Side-chain swaps in a minibinder against a TrmB N-terminal domain-containing protein

The starting design is a 65-residue minibinder that lays two helices against a helical stretch of its target, a transcription regulator TrmB N-terminal domain-containing protein from the DPANN group. All structures and binding effects described here come from computation, not experiment.

Target sequence: MKYLMKENNISKEIFNSLSPLEAQIIKALKMGKKYRVKDIYTLVKNKASKSSFSVLLDRLYKKGLVDRSVETAKGGVRFVYVLKQNKERFERNIVDSMIDKVIKKFGPKAIVYFDENLKKRHEK

Starting design: SNLTPRERRMISREVDRLLRIGFSVIFDLGAAMKAGEPQARINRLFQKVMDTFDEAEALQDMLDQ

A model of the two together, with the target as the first chain:
């Protein structure tokens, strides 16, 4: 019965499963920059421990919100994280996907209600 | 279908009402995310969108049966 959001099940789970701290991390990261765990721990001022950030970044990697690579340095290897896509673009894709699915299901009357809301928000 | 014409009109009006609410909440969700509002509010708006359109779909399926 919930066919409308079937194609967005992964995005829905990702969005609904973000903890407040995970969302803070995504919001703080800049596109195109590489970050180590300690860089993110320093950047995001929070009560959580450095080891908690390691776990959270692994979760974000598994959710597809950051990319991860391994750097070799004297003293061993380490993970480096890069924001996979801009948070605003990700959020926009979710909203656009919801709108498209509703219009596909309900046809012309959904387009009317979409347009009504769009006009209302452009007018004061 | 076992629906009377009056029942069909009532259900159709309810679908229309739910669609208007649903689109209003979708735009609120988009604005909340862009404004960086608290995650708890964003999650509530997201769930309200899903619940609203799930209900509208269920009612539409009744009309289509």
């Amino acid at each position: 019965m919930k066919y409308l959001m079937k194609e967005n099940n992964i995005s829905k789970e990702i969005f609904n499963s973000l903890s407040p701290l995970e969302a803070q991390i995504i919001k703080a990261l800049k596109m195109g920059k590489k970050y180590r765990v300690k860089d993110i721990y320093t950047l995001v001022k929070n009560k959580a421990s450095k080891s908690s950030f390691s776990v959270l970044l692994d979760r974000l990697y598994k959710k597809g919100l950051v990319d991860r690579s391994v750097e070799t340095a004297k003293g061993g290897v380490r993970f480096v994280y890069v924001l996979k896509q801009n948070k605003e673009r990700f959020e926009r894709n979710i909203v656009d996907s919801m709108i498209d699915k509703v219009i596909k299901k309900f046809g012309p009357k959904a387009i009317v209600y979409f347009d009504e809301n769009l006009k209302k928000r452009h007018e004061k | 279908s076992n629906l009377t014409p009056r029942e069909r009109r009532m259900i159709s009006r309810e679908v229309d009402r739910l669609l208007r609410i649903g689109f209003s909440v979708i735009f609120d969700l988009g604005a909340a995310m862009k404004a960086g509002e608290p995650q708890a509010r964003i999650n509530r708006l997201f769930q309200k969108v899903m619940d609203t359109f799930d209900e509208a779909e269920a009612l539409q399926d009744m009309l289509d049966q």

The binder's first helix sets L19, F23, I26 and F27 against a largely nonpolar target surface running from M98 to L118, while its D16, R20 and D28 form salt bridges with target K109, E116 and R121. The second helix covers target M98, V102, K105 and F106 and reaches residues near the target's N-terminus. Every swap is made in the binder, and each mutant is built from and compared with the running best, initially the starting design.

The first mutant combines I26→F, F53→W and A56→L. The original residues touch target M98 and I99, V102, and F106, respectively. What follows for predicted binding is a large impairment, and the model cannot place the binder reliably. All three side chains grow, so crowding is a plausible cause, though no single swap can be blamed.

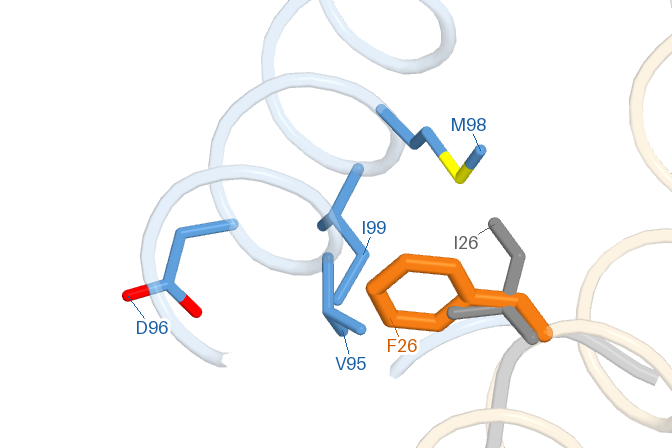
I26→F near target V95, D96, M98 and I99, with the mutant laid onto the earlier pose; in the close-ups, old side chains are gray, new ones orange and target residues blue. Only one of the repeated predictions is pictured each time, with dashes for its possible hydrogen bonds; only those that persist from model to model count as bonds in the text.

The next mutant carries D16→E, I26→E and F46→L. D16 pairs with target K109 and hydrogen-bonds to Y113, I26 lies on M98 and I99, and F46 touches target K12, F15, N16 and M98. The set is predicted to be detrimental to binding. The binder shifts, E16 rests on Y113 without either polar bond, and L46 only grazes I94 and V95. E26 brings a carboxylate against V95 and I99, which probably compensate poorly for the water it must shed.

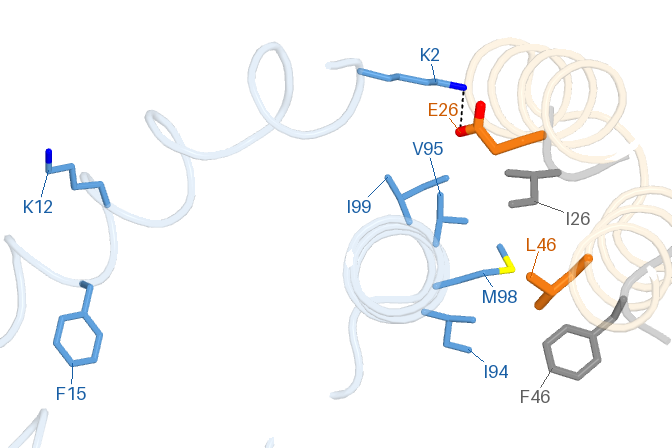
F46→L and I26→E with target K2, K12, F15, I94, V95, M98 and I99.

F27→Y adds a hydroxyl to a first-helix ring that sits among target F114, N117, L118 and R121. After this swap, the binder is expected to bind about as before. Y27 keeps L118 and R121 but leaves the other two, and binder S24 loses its backbone hydrogen bond to N117. The site seems to accept either ring, and F27 stays.

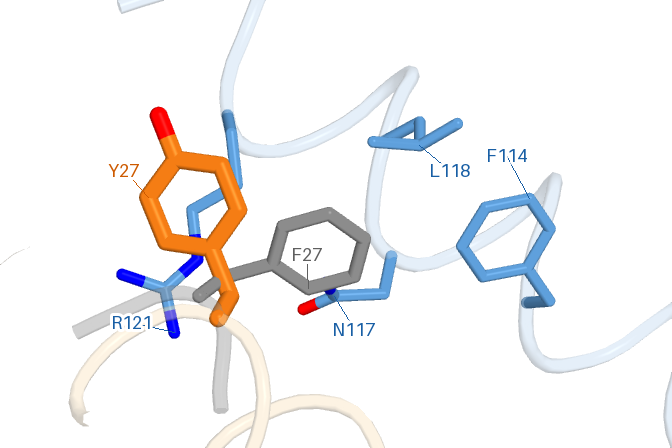
F27→Y with target F114, N117, L118 and R121.

M33→F and F46→I alter neighboring parts of the two helices, where M33 touches target F15 and E91, and F46 spans target K12, F15, N16 and M98. Predicted affinity rises, and this mutant becomes the running best. F33 lies against E91, I94 and V95, while I46 retains only M98. The ring may cover this end of the target helix better than methionine does, but the two swaps share the credit.

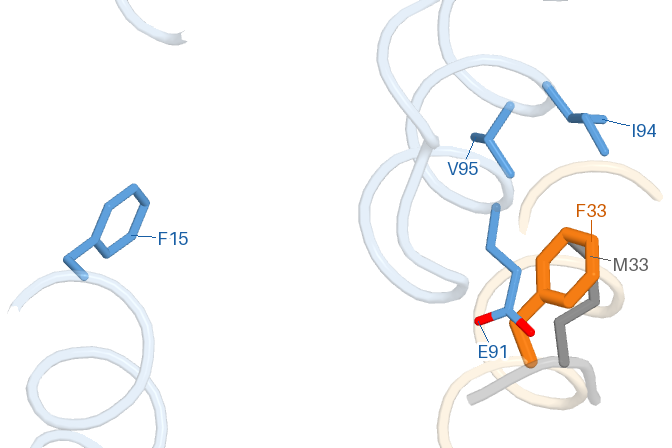
M33→F with target F15, E91, I94 and V95.

The binder is then changed by D16→Y and R20→K. Both original residues touch target Y113, and they form salt bridges with K109 and E116, respectively. The computed result is a large impairment. In a shifted pose, Y16 still meets Y113, K20 merely brushes N117, and both bridges are gone. Tyrosine cannot supply the negative charge that complements K109, which may account for part of the loss.

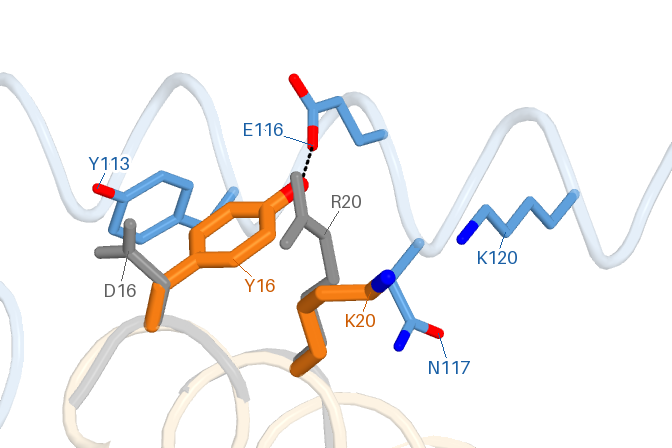
D16→Y and R20→K with target Y113, E116, N117 and K120, the old binder laid onto the new pose.

L19→Y replaces a first-helix leucine nestled among target F106, K109 and Y113. Relative to the running best, it is predicted to be highly detrimental, and no dependable bound arrangement emerges. Because the swap is made alone, the effect belongs to this position. The space probably suits a compact aliphatic group and cannot hold a longer, rigid ring with a polar tip.

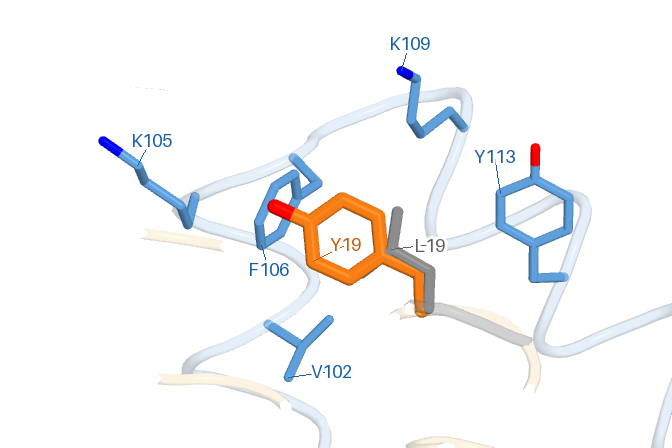
L19→Y with target V102, K105, F106, K109 and Y113, the mutant laid onto the earlier pose.

F27→G and F33→M remove two rings, one touching target F114, N117, L118 and R121, the other E91, I94 and V95. This mutant is predicted to bind more loosely. G27 offers only a backbone hydrogen bond to R121, and M33 reaches only E91. New polar contacts elsewhere apparently do not make up for the lost packing, and glycine may also destabilize the helix.

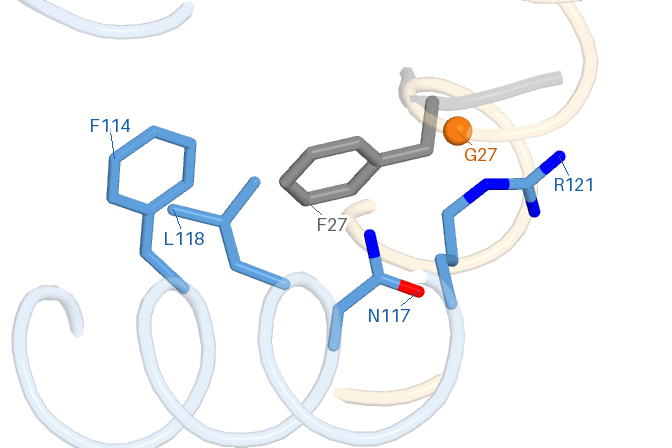
F27→G with target F114, N117, L118 and R121.

V15→I and E57→Y enlarge residues on opposite helices that both touch target F106, with E57 also lying against K105. Predicted affinity stays about level. I15 keeps its contact, and Y57 spreads across K101, V102, K105 and F106. This edge evidently has room, but wider contact does not ensure a gain, and neither swap is kept.

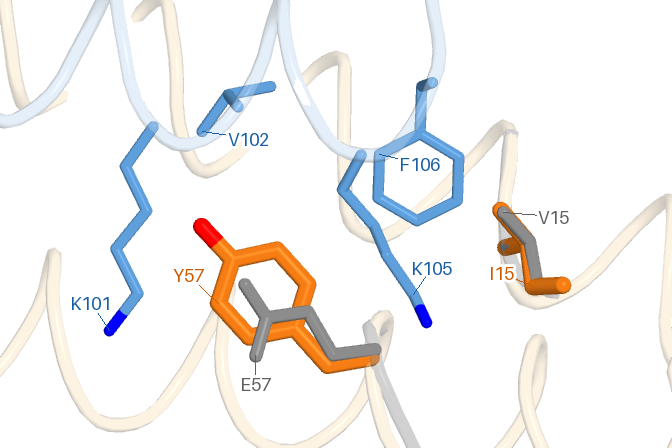
E57→Y and V15→I with target K101, V102, K105 and F106, the old binder laid onto the new pose.

D28→N removes the charge from a first-helix residue that forms a salt bridge with target R121. The model gives no net effect on binding. N28 hydrogen-bonds to the same arginine, suggesting that a neutral polar partner suffices here. The running best retains D28.

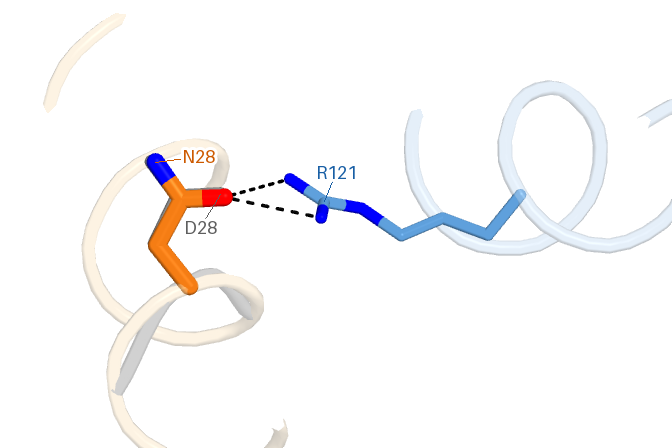
D28→N with target R121, the old binder laid onto the new pose.

V15→D, F23→E and S24→M all fall on the first helix. V15 touches target F106, F23 lies among V102, A110, Y113 and F114, and the S24 backbone hydrogen-bonds to R121. Together they are expected to be very damaging to binding, and the mutant's placement is uncertain. Putting two carboxylates on nonpolar surfaces is a reasonable explanation, although the individual effects are unresolved.

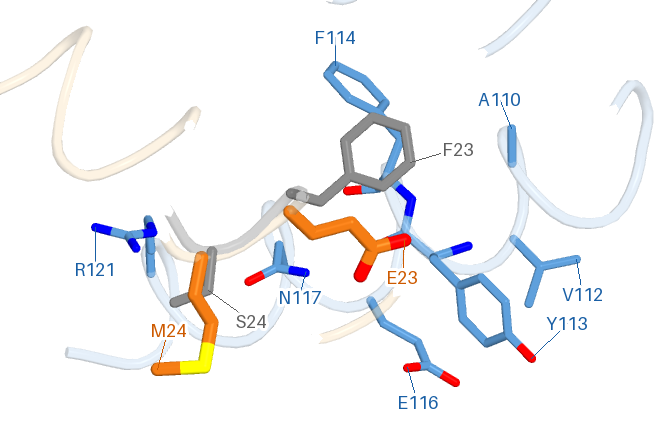
F23→E and S24→M with target A110, V112, Y113, F114, E116, N117 and R121, the mutant laid onto the earlier pose.

F23→W, made alone, enlarges the ring that faces target V102, A110, Y113 and F114. The binder is now predicted to bind more tightly, and the swap is carried forward. W23 keeps those neighbors, adds I99, I103 and N117, and hydrogen-bonds to the backbone of A110. The indole appears to fill this hollow more fully than phenylalanine while finding a partner for its NH group.

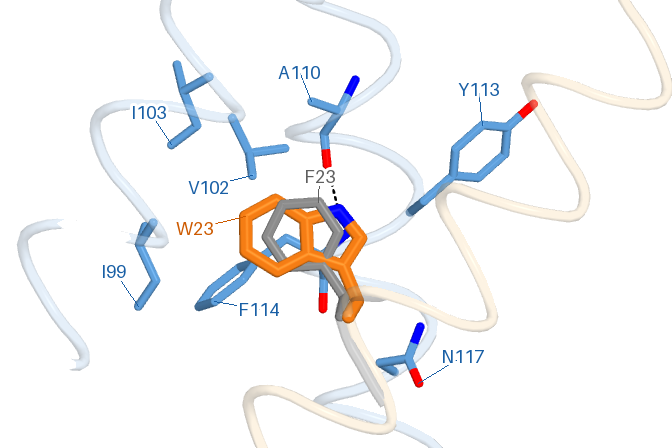
F23→W with target I99, V102, I103, A110, Y113, F114 and N117, the old binder laid onto the new pose.

R20→N and I26→F replace an arginine that touches target Y113 and pairs with E116, and an isoleucine resting on M98. Predicted affinity falls steeply. N20 hydrogen-bonds to N117 and F26 meets V95 and I99, but the binder shifts and W23 loses V102, I103 and A110. The ring at 26 may pry the helix out of place, which would also fit the first mutant, though neither isolates it.

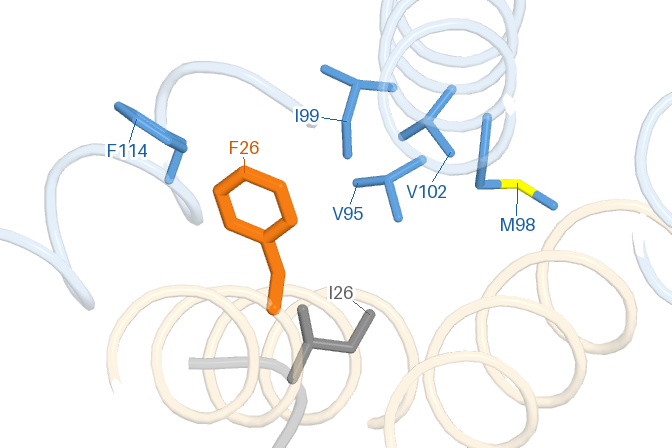
I26→F with target V95, M98, I99, V102 and F114.

The binder is next changed by M50→N, at a second-helix position that now touches target F15. No net effect on binding is predicted. N50 hydrogen-bonds to the backbone of that residue, perhaps trading a modest nonpolar contact for a comparable polar one. The running best is unchanged.

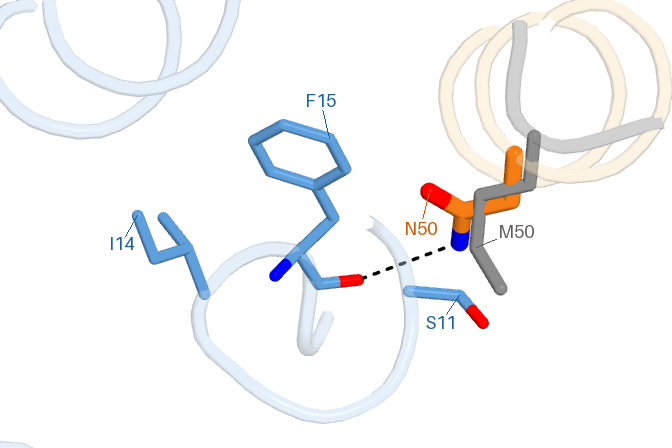
M50→N with target S11, I14 and F15.

W23→V and Q39→R are then combined with M50→N. W23 fills the hollow around target A110 and F114, Q39 hydrogen-bonds to the backbone of target L18, and M50 touches target F15. The combination is predicted to be beneficial and becomes the running best. V23 touches Y113, F114 and N117, R39 has no persistent partner, and N50 scarcely reaches M98. Binder I26 gains F114, hinting at repacking around the smaller valine, but the contacts do not really explain the gain. M50→N was neutral alone, which points to the other swaps or their combination.

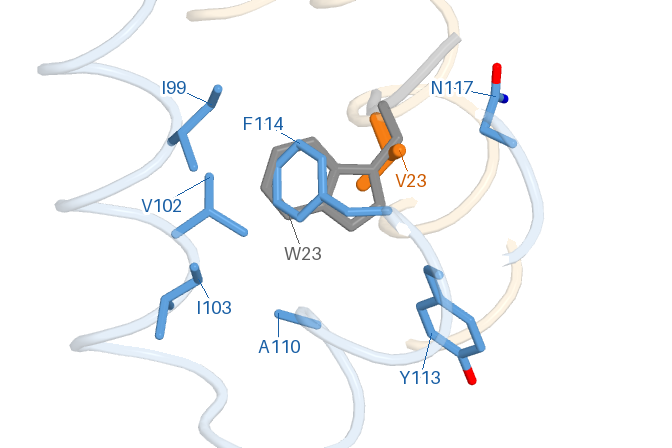
W23→V with target I99, V102, I103, A110, Y113, F114 and N117.

G22→L and S24→D flank position 23. G22 makes no lasting contact, while S24 hydrogen-bonds to target R121. With these swaps the binder is expected to bind more tightly, and both are retained. L22 reaches V102, which W23 once covered, and D24 forms a salt bridge with R121 and a hydrogen bond with N117. Binder F53 also gains K101, K105 and F106. Added packing, charge pairing and leucine's preference for helices could all contribute.

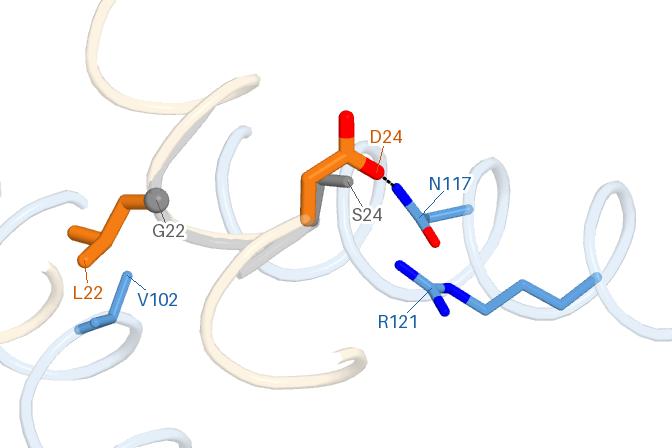
S24→D and G22→L with target V102, N117 and R121, the old binder laid onto the new pose.

F27→A and F33→I replace the ring among target F114, N117, L118 and R121 and the ring on E91 and V95. Computed affinity goes down. A27 touches only R121, and I33 only E91. As when both rings were removed earlier, the smaller residues seem to leave nonpolar target surface uncovered.

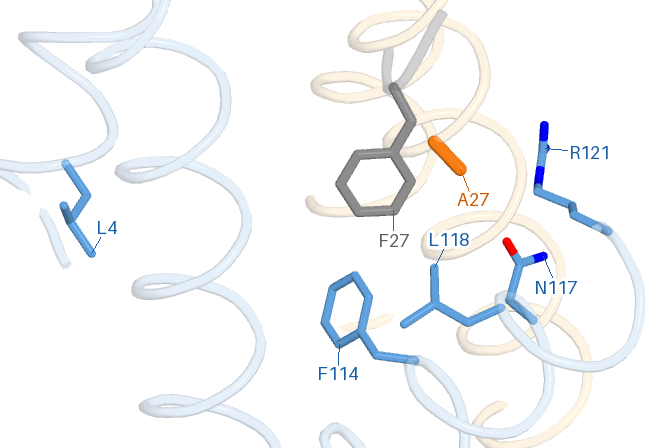
F27→A with target L4, F114, N117, L118 and R121.

Another mutant joins V15→K and L19→A with F33→I. V15 touches target F106, L19 touches F106, K109 and Y113, and F33 covers E91 and V95. A large impairment of binding is predicted. The pose shifts, K15 brings a positive charge close to K109, A19 keeps only Y113, and I33 only E91. Repulsion and lost packing probably act together.

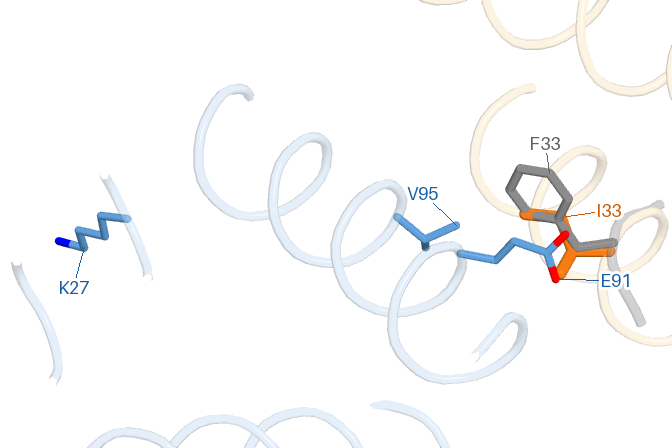
F33→I with target K27, E91 and V95.

R20→L and Q60→K change a first-helix residue on target Y113 and a second-helix residue on K105 and F106. The pair is predicted to be neutral for binding and is not adopted. L20 still lies on Y113, and K60 keeps F106 but leaves K105. R20 had already lost its bridge to E116 in the running best, so a nonpolar replacement may sacrifice little.

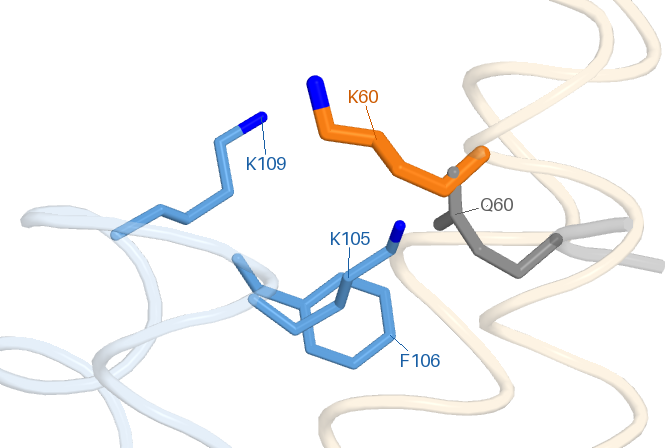
Q60→K with target K105, F106 and K109.

The best design overall carries G22→L, F23→V, S24→D, M33→F, Q39→R, F46→I and M50→N. It is predicted to bind far better than the starting design, with a confidently modelled interface.

Final design: SNLTPRERRMISREVDRLLRILVDVIFDLGAAFKAGEPRARINRLIQKVNDTFDEAEALQDMLDQ

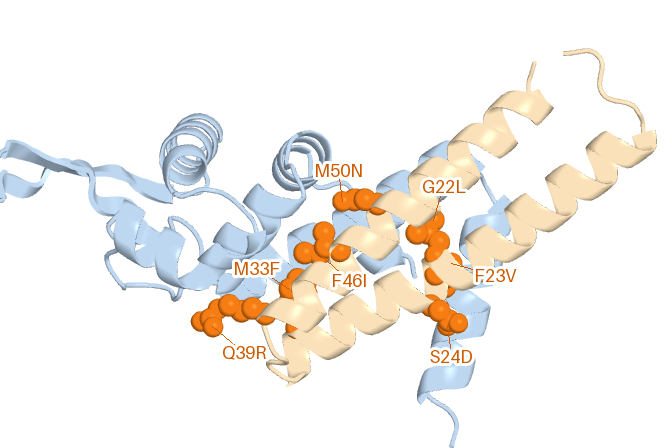
The whole final complex, with the target pale blue, the binder pale orange and side chains that differ from the start shown as orange spheres.

For this target, the predictions favor a nonpolar strip along the binder's first helix. Position 19 suits leucine against target F106, K109 and Y113, and position 26 suits isoleucine against M98 and I99. Aromatic rings are favored at 27, near F114 and L118, and at 33, over E91 and V95. Position 23 accepts different nonpolar solutions: tryptophan outperforms phenylalanine, yet the best design uses valine, with leucine at 22 covering V102. On the second helix, F53 lies across V102 and F106.

Around this strip, the favored design sets acidic residues opposite the target's basic ones, with D16 at K109, D24 and D28 at R121, and D61 at K105, although asparagine also serves at 28. Positions 20, 50, 57 and 60 tolerate some change. The clearest thing to avoid is tyrosine at 19. Evidence from combined swaps also argues against alanine there, phenylalanine at 26, charges at 15, 23 or 26, giving up aspartate at 16, and shrinking the rings at 27 and 33.